Mutating a nanobody against a Pantoea cupin protein

Our target was a cupin domain-containing protein from unclassified Pantoea, with this sequence: MANAELIPNKGSDKIEHKLVLQSGAAWNKQSYEAYLQGKPLISVMRMSLPPVTELPWHTHAIPNTAYVLSGQLTIENKNTGVTYRAKAGEAINETVNSAHRGYTSELGAELVFFTQELKVRSFQNLCLERNLNIRP

The starting binder was this nanobody, numbered sequentially rather than by an antibody scheme: EVQLVESGGGLVQAGGSLRLFCAASGFTVSRYDIAWLRQAPGKRREWVALIDVRGNTTYADSVKDRFTISRDNAKNTVSLQMNSLKPEDTAIYFCARVRYWIYDLWGQGTQVTVSS

The predicted pose of the binder on its target:
Amino acid sequence: MANAELIPNKGSDKIEHKLVLQSGAAWNKQSYEAYLQGKPLISVMRMSLPPVTELPWHTHAIPNTAYVLSGQLTIENKNTGVTYRAKAGEAINETVNSAHRGYTSELGAELVFFTQELKVRSFQNLCLERNLNIRP
Amino acid sequence: EVQLVESGGGLVQAGGSLRLFCAASGFTVSRYDIAWLRQAPGKRREWVALIDVRGNTTYADSVKDRFTISRDNAKNTVSLQMNSLKPEDTAIYFCARVRYWIYDLWGQGTQVTVSS
């Protein structure tokens, strides 16, 4: 495996950019409703997925975005069976509030996974807030 | 230290029922998606059921309408009710926590054997 190295950009004479994804909707074109309110918890994760790998079925309420660095990633919706494939250089917005999973072909995948989560208040804290005598 | 511990496995005749339990310690079970998986001898581990943080449930086609996953927040447990058991349901059953697109915490498993 070749080690990925960061190369300083000493030779660039100008700013270059490319919009990879801008959308208010999941890959299946269903619109997201609104930004969630609450204390943010942002995560950025780099994942290396072997060939022919199935990831867990899961759900989440917050849109997640994956950017594929290499290989291919397929996202599958459990209830509909519909899939979407993202290849190197592409990004994909996941569906929310439905069971889905990712899986890889013979190529595997390297990707960056981005989410904006919310820190969840405990049930105990919510009960104390209702009584107007909140202690941490 | 966080743990998942399965229990309730055993020997049962085909057509019978069994209830498995998954006890969590060190974290609150209702804050995560929790899955049941199983591994039969000589086969790969396969997903069986999922309960998400909202309480919605999803099942593998092979167990749909026979198995029910549920959560007891007061006891901090997830359970799997297995009805109409078949010999092909024979496996070691595991519960697992789903986090960051992976199973990041596993129990040690409980054996279920269905005799014909």
């Amino acid at each position: 495996m070749a080690n990925a190295e960061l190369i300083p950009n000493k030779g660039s004479d100008k700013i270059e950019h490319k919009l990879v994804l801008q959308s208010g909707a999941a890959w299946n074109k269903q619109s997201y409703e609104a930004y969630l309110q609450g204390k943010p918890l942002i995560s950025v994760m780099r994942m290396s997925l072997p060939p022919v790998t199935e990831l867990p079925w899961h759900t989440h309420a917050i849109p997640n975005t994956a950017y594929v660095l290499s290989g291919q990633l397929t996202i599958e919706n459990k209830n509909t069976g519909v899939t979407y494939r993202a290849k190197a250089g592409e990004a994909i917005n996941e569906t929310v509030n439905s069971a889905h999973r990712g899986y890889t072909s013979e190529l595997g995948a390297e990707l960056v996974f981005f989410t904006q989560e919310l820190k969840v208040r405990s049930f105990q804290n919510l009960c104390l807030e209702r009584n107007l005598n909140i202690r941490p | 230290e966080v743990q998942l511990v399965e229990s309730g496995g055993g020997l049962v005749q085909a057509g019978g029922s069994l209830r498995l339990f998954c006890a969590a310690s060190g974290f609150t079970v209702s804050r995560y998606d929790i899955a049941w998986l199983r591994q039969a001898p000589g086969k790969r581990r396969e997903w069986v059921a999922l309960i998400d943080v909202r309480g919605n449930t999803t099942y593998a086609d092979s167990v749909k309408d026979r198995f029910t996953i549920s959560r007891d927040n007061a006891k901090n447990t997830v359970s799997l009710q297995m009805n109409s058991l078949k010999p092909e349901d024979t496996a070691i059953y595991f519960c697992a926590r789903v986090r960051y697109w992976i199973y990041d915490l596993w129990g040690q498993g409980t054996q279920v054997t269905v005799s014909s």

All the structures and effects that follow were predicted by computation, and none was measured.

Carrying L50A+T58A+Y100R, the binder was predicted to be greatly impaired in binding relative to the start. Its Leu50 had rested against target Trp57 and His58, its Thr58 against Lys78 and Ala99, and its Tyr100 against Met45. The variant could not be placed reliably on the target. Trimming two contacts while putting a charge beside a methionine plausibly spoiled the fit, though we cannot divide the blame. The start remained our working design.

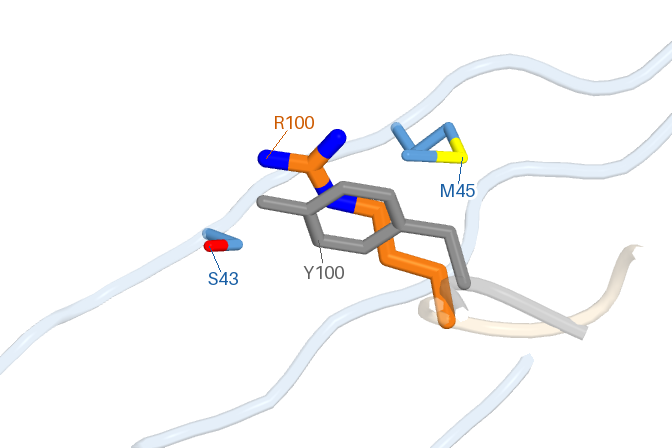
Y100R is overlaid on the earlier pose near target Ser43 and Met45, with the old side chain gray, the new one orange and target residues blue. These views use one predicted model apiece and draw its polar contacts as dashes; the text counts only contacts that most of the models share.

Under Y103A, the modelled interface became far weaker. Tyr103, in the binder's CDR3 loop, had lain against target Pro56, and with alanine there was no dependable pose. Aromatic rings stack well on proline, so this lone contact may have anchored the loop. Tyrosine stayed.

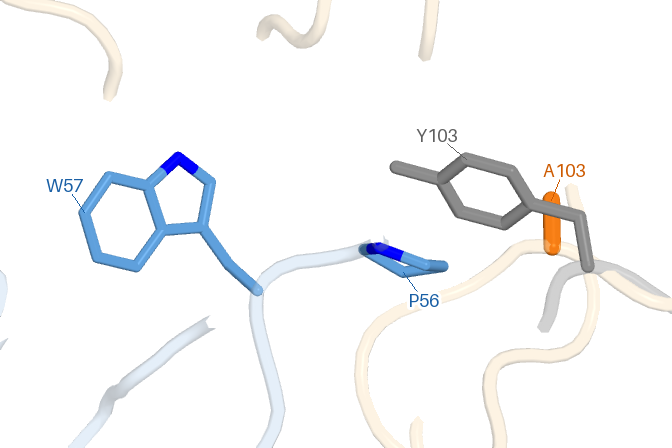
Y103A is overlaid on the earlier pose beside target Pro56 and Trp57.

The D33Y variant was expected to bind much more weakly than the working design. Asp33, in the binder's CDR1, had hydrogen-bonded to the backbone of target Thr59. With tyrosine, no convincing complex emerged, perhaps because a bulky, rigid ring could not fit so close to the target's main chain. The mutation was dropped.

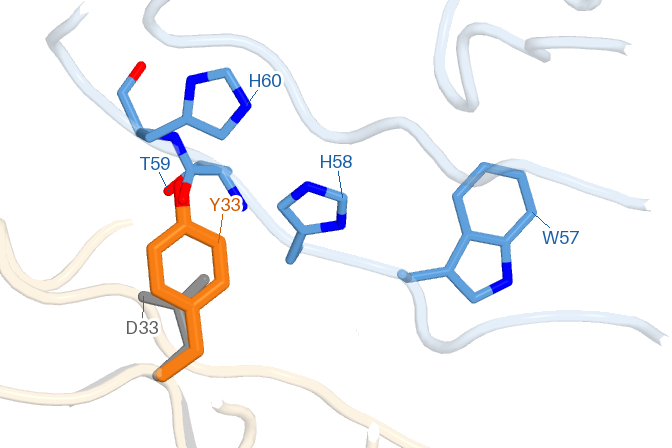
D33Y is overlaid on the earlier pose beside target Trp57, His58, Thr59 and His60.

For W101M, the computed verdict was detrimental. The binder's Trp101 had reached from CDR3 in among target Met47, Leu55, His58, Leu73, Glu94, Leu111 and Phe113, hydrogen-bonding to His58 and Glu94. Methionine kept only the greasy contacts with Met47, Leu55 and Phe113. This pocket seemed to reward a ring that could both fill it and satisfy its polar groups, and tryptophan was retained.

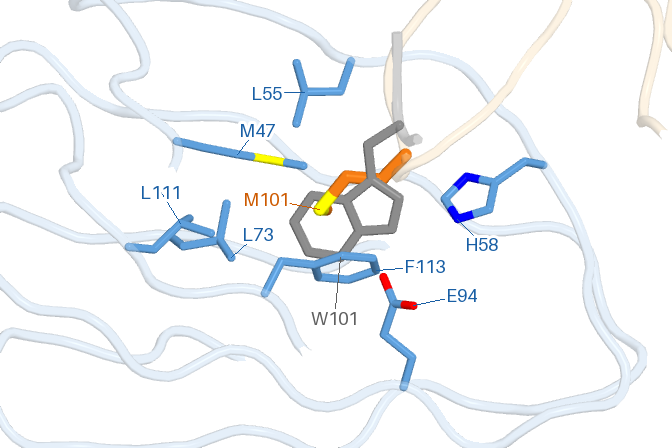
W101M is shown among target residues including Met47, Leu55, His58, Glu94 and Phe113.

With R54D, predicted affinity decreased sharply. Arg54, in the binder's CDR2, had leaned on target Asn97 and hydrogen-bonded to it. Aspartate is much shorter, carries the opposite charge and cannot donate such a bond, any of which might explain why the variant found no trustworthy placement. The working design kept its arginine.

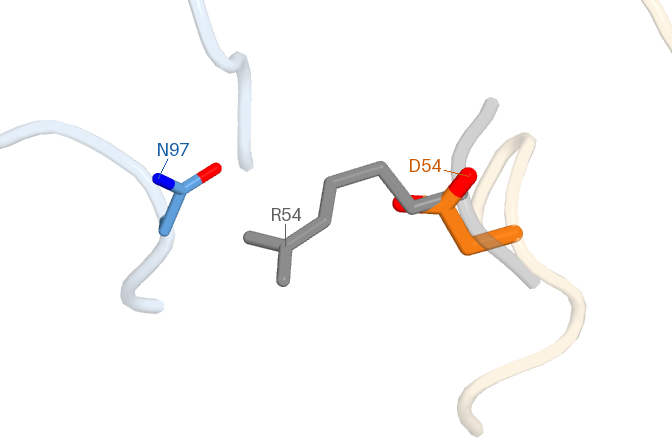
R54D is shown with target Asn97.

The predicted effect of W101G was that binding got weaker. Glycine only grazed target Leu55, Pro56 and His58, giving up the tryptophan's extensive packing and both hydrogen bonds. The emptied pocket probably accounted for the loss, and the mutation was discarded. Notice, though, that the binder still docked without its best-connected side chain.

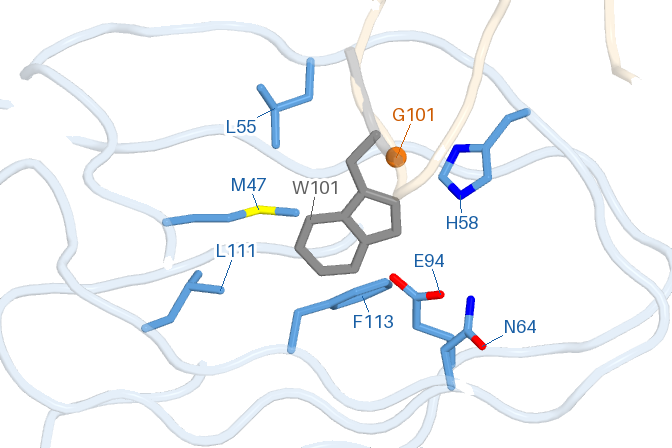
W101G is shown among target residues including Met47, Leu55, His58, Glu94 and Phe113.

Carrying Y103I, the binder was severely impaired in modelled binding. In place of the tyrosine's contact with target Pro56, we got no reliable pose at all. Isoleucine is sizeable and hydrophobic, yet it fared like alanine, which suggested that a branched side chain could not stand in for the flat ring. The working design was unchanged.

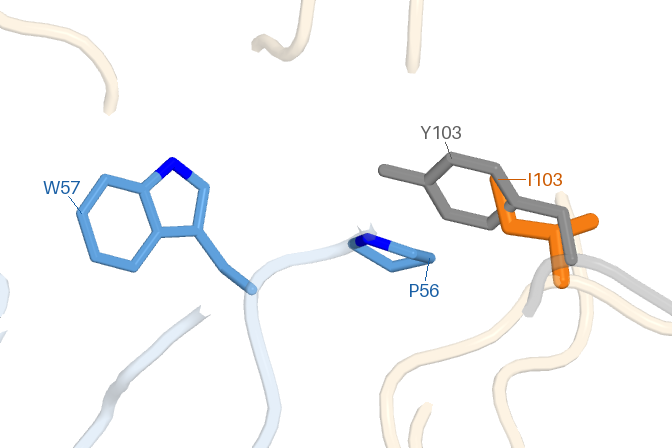
Y103I is overlaid on the earlier pose next to target Pro56 and Trp57.

Under D33Q, the predicted interface became stronger. The binder's Gln33 preserved the hydrogen bond to the backbone of target Thr59, added one to that residue's side chain, and nestled against both His58 and Thr59. Elsewhere, binder Leu50 lost touch with target Trp57, as did binder Val98 with target Pro56. Glutamine is neutral, longer than aspartate and slimmer than tyrosine, so it may have followed this target loop closely without crowding it. This variant became the working design.

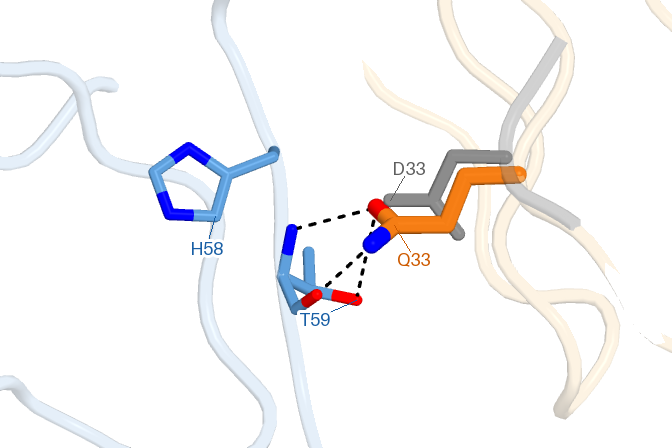
D33Q is shown with target His58 and Thr59.

The Y100F variant was expected to bind about as tightly as the working design. Either ring at this CDR3 position sat against target Met45, so the hydroxyl appeared dispensable. Binder Gln33 also lost its bond to the side chain of target Thr59, hinting that this bond alone had not explained the glutamine's benefit. The working design kept Tyr100.

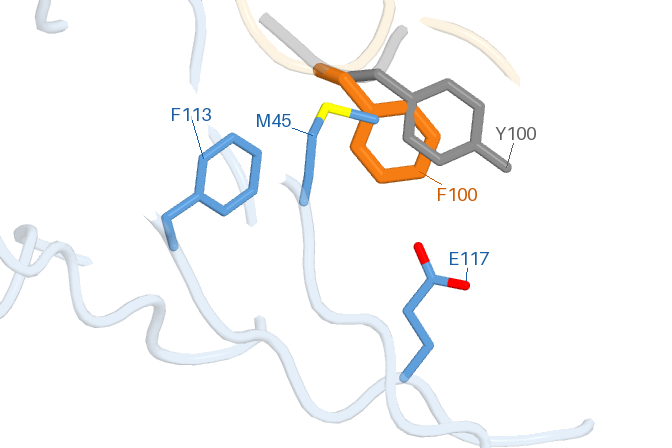
Y100F is shown with target Met45, Phe113 and Glu117.

For D52T, the computed verdict was strongly detrimental. Asp52, in the binder's CDR2, had both touched target Thr59 and hydrogen-bonded to it, and the threonine variant had no credible docked arrangement. Threonine can form hydrogen bonds too, so the aspartate's charge or geometry presumably mattered. Asp52 stayed.

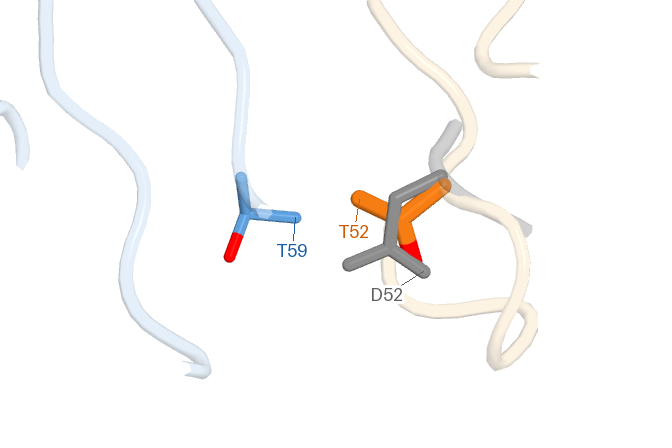
D52T is shown with target Thr59.

With T58Y, predicted affinity increased. The binder's Thr58, in CDR2, had contacted target Lys78 and Ala99, whereas tyrosine lay against Thr59 and Ala99. The binder shifted on the target, and its Arg54 stopped packing against target Asn97. The larger ring may have bridged two target loops more effectively, although the shift made a purely local explanation uncertain. T58Y joined D33Q in the working design.

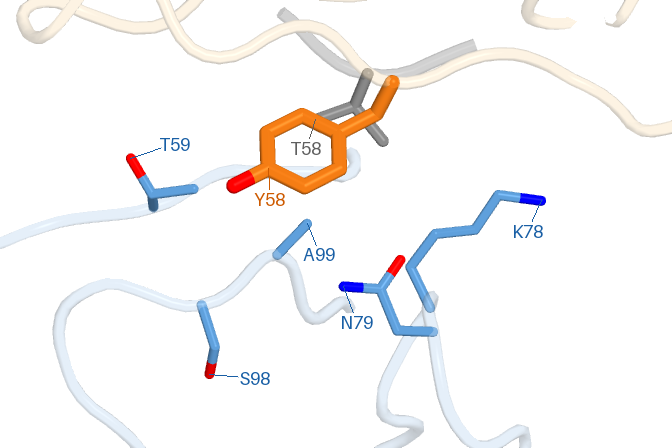
T58Y is shown with target Thr59, Lys78, Asn79, Ser98 and Ala99.

The modelled effect of Y32Q+Y100F+W101Y was that binding got stronger. Binder position 32 had no consistent contact with the target before or after. In the working design's pose, binder Tyr100 had lain against target Thr115 and Glu117, hydrogen-bonding to the latter. Now the pose moved again, and Phe100 settled on target Met45.

Next door, binder Trp101 had touched target Met47, Leu55, Leu73, Ile75, Glu94 and Phe113, with a hydrogen bond to Glu94. Tyr101 gave up the leucines and the isoleucine, picked up His58 and His60, and bonded to both Asn64 and Glu94. A hydroxyl can donate and accept at once, which may have suited the pocket's polar side. Binder Arg54 and Val98 also regained their packing with target Asn97 and Pro56, respectively. No single mutation could be given the credit, and all three were carried forward.

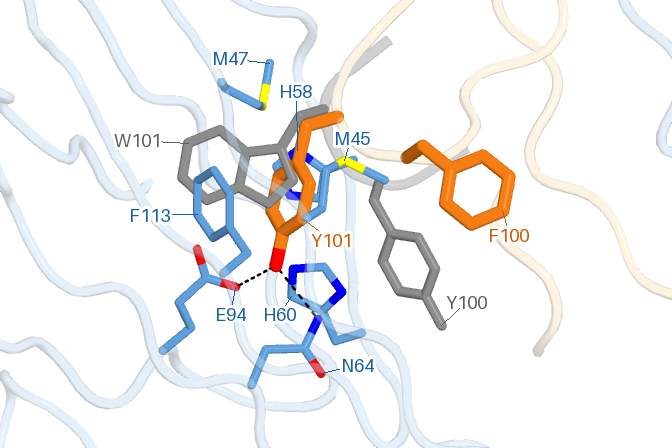
W101Y and Y100F are shown with target Met45, Met47, His58, His60, Asn64, Glu94 and Phe113.

Carrying Y103T, the binder was predicted to be badly impaired relative to the new working design. The ring that had covered target Pro56 was gone, and the complex could no longer be modelled with confidence. A small polar residue thus went the way of alanine and isoleucine. The tyrosine may also have supported the shape of CDR3, something its target contact could not tell us, and it was retained.

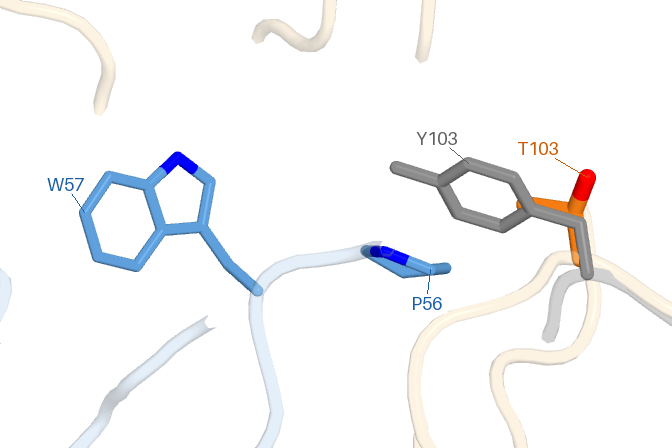
Y103T is overlaid on the earlier pose near target Pro56 and Trp57.

Under Y58D+F100Y+Y101P, the computed interface became much weaker. In a shifted pose, binder Asp58 touched target Lys78 and Ala99 instead of Thr59 and Ala99. Binder Tyr100 moved off Met45 and onto target Leu55, His58 and Phe113, while Pro101 reached only Met45 and Met47, forfeiting the bonds to Asn64 and Glu94. Binder Val98 left target Pro56, and a new salt bridge from binder Arg44 to target Glu54 did not compensate. Proline might have bent the loop as well as removing the hydroxyl, but its share was not isolated. None of the three was kept.

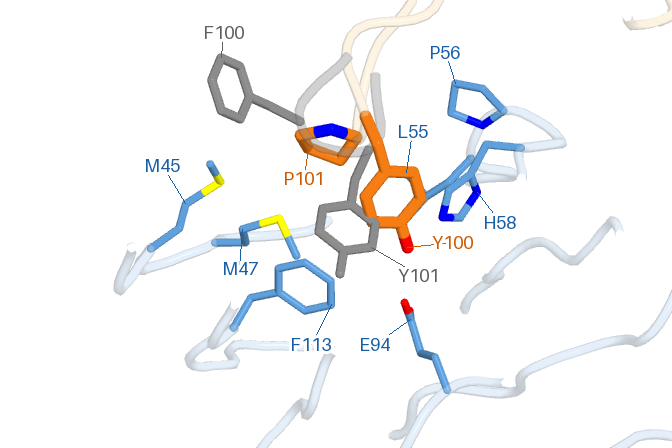
Y101P and F100Y are shown with target Met45, Met47, Leu55, Pro56, His58, Glu94 and Phe113.

The Y59K variant was expected to bind roughly as tightly as the working design. Binder residue 59 hydrogen-bonded to target Lys78 through its backbone, and lysine did so just as tyrosine had. That probably explained why so different a side chain mattered so little. Tyr59 stayed.

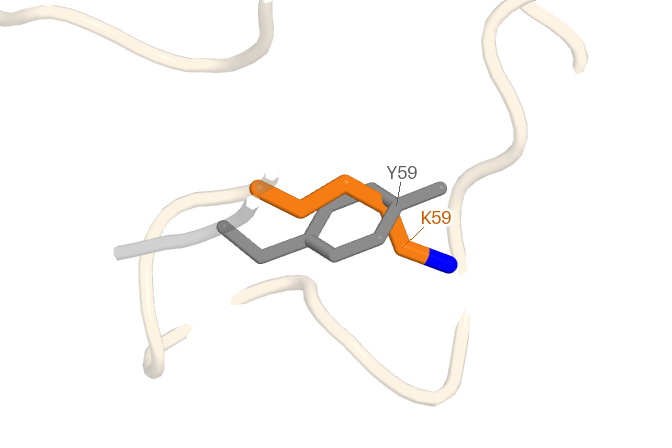
Y59K is shown with no target residue close enough to draw.

For Y59N, the computed verdict was inconsequential. The same main-chain bond to target Lys78 survived with a small, neutral amide at this binder position, again suggesting that the side chain played little part. The mutation was not adopted.

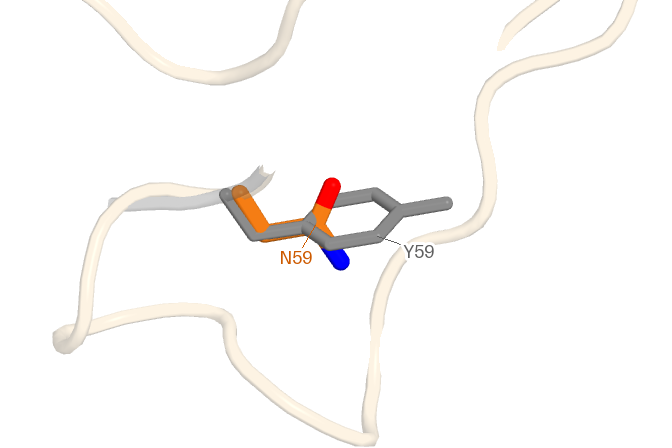
Y59N is shown without target residues, none being near enough to draw.

With Q33D+N56S+F100Y, predicted affinity more or less stayed put. Binder Asp33 lost the glutamine's packing against target His58 and Thr59, but bonded to both the backbone and side chain of Thr59. Binder position 56 made no lasting contact either way, and the ring at 100 remained on target Met45. Meanwhile, binder Asp52 and Arg54 lost their hydrogen bonds to target Thr59 and Asn97. These contacts did not readily explain a tie. Glutamine's earlier advantage may have depended on its surroundings, or the other mutations may have offset its removal. The working design stood.

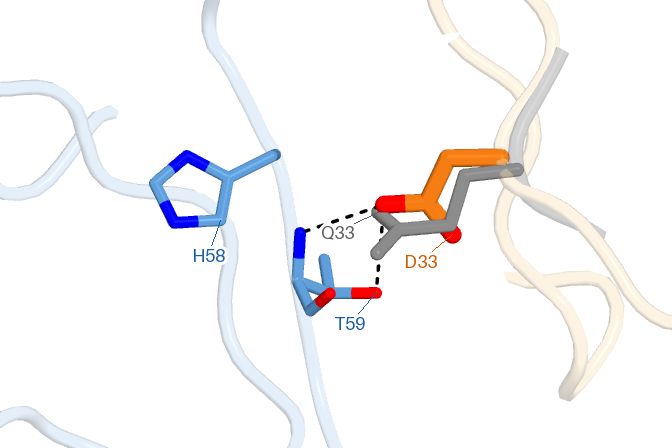
Q33D is shown with target His58 and Thr59.

The predicted effect of L105Q was that binding got neither appreciably stronger nor weaker. Neither leucine nor glutamine at this CDR3 position engaged the target consistently, so there was presumably little to gain or lose. Leu105 stayed.

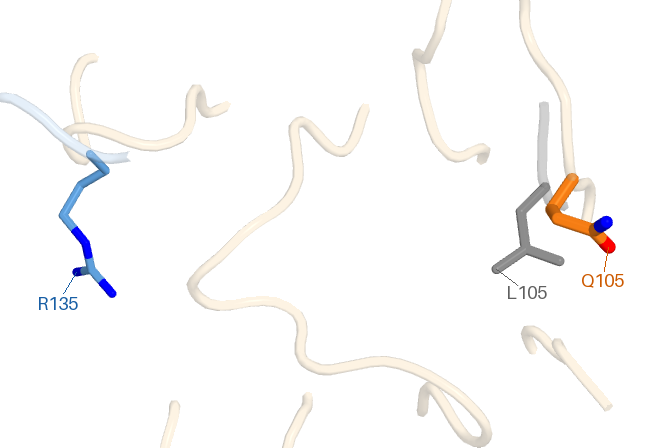
L105Q is shown with target Arg135.

The best design overall therefore carried Y32Q+D33Q+T58Y+Y100F+W101Y. It was predicted to bind far better than the start, with a confidently modelled interface, and this was its sequence: EVQLVESGGGLVQAGGSLRLFCAASGFTVSRQQIAWLRQAPGKRREWVALIDVRGNTYYADSVKDRFTISRDNAKNTVSLQMNSLKPEDTAIYFCARVRFYIYDLWGQGTQVTVSS

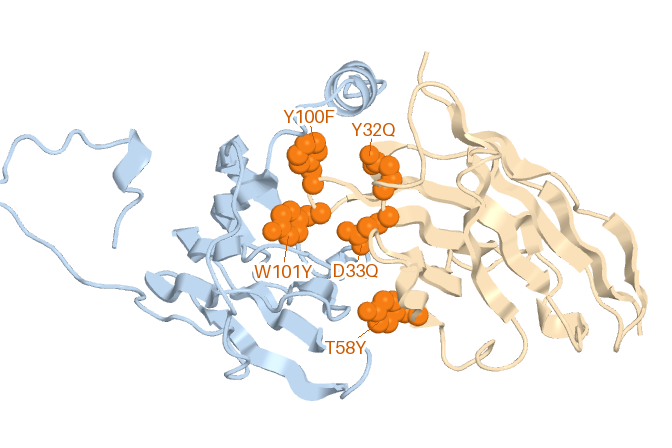
The final complex is shown with the target pale blue, the binder pale orange and the side chains that differ from the start as orange spheres.

So what did this target want from a binder? In CDR3, the predictions favored three aromatic residues. At 101, the best design had a tyrosine that packed among target Met47, His58, His60 and Phe113 and bonded to Asn64 and Glu94, though it arrived with two other mutations. At 100, either phenylalanine or tyrosine served against target Met45. At 103, tyrosine on target Pro56 far outperformed every replacement tried.

Along the target's loops, the predictions favored surrounding Thr59 with the binder's Asp52, Tyr58 and a modestly sized polar residue at 33, where glutamine won the direct comparison with aspartate. They also favored keeping binder Arg54 for target Asn97. Binder Trp47 and Leu50 covered target Trp57, binder Asp61 paired with target Lys78, and binder Arg31 met target Val120 and Leu128, although none of these was tested alone. The side chains at binder positions 59 and 105 seemed to matter little.

The changes to avoid, by these predictions, were losing the ring at 101 or 103, putting a bulky tyrosine at 33, replacing the carboxylate at 52 with threonine, and reversing the charge at 54. Several of the costliest involved a binder residue with just one target partner, so even the small contacts were worth protecting.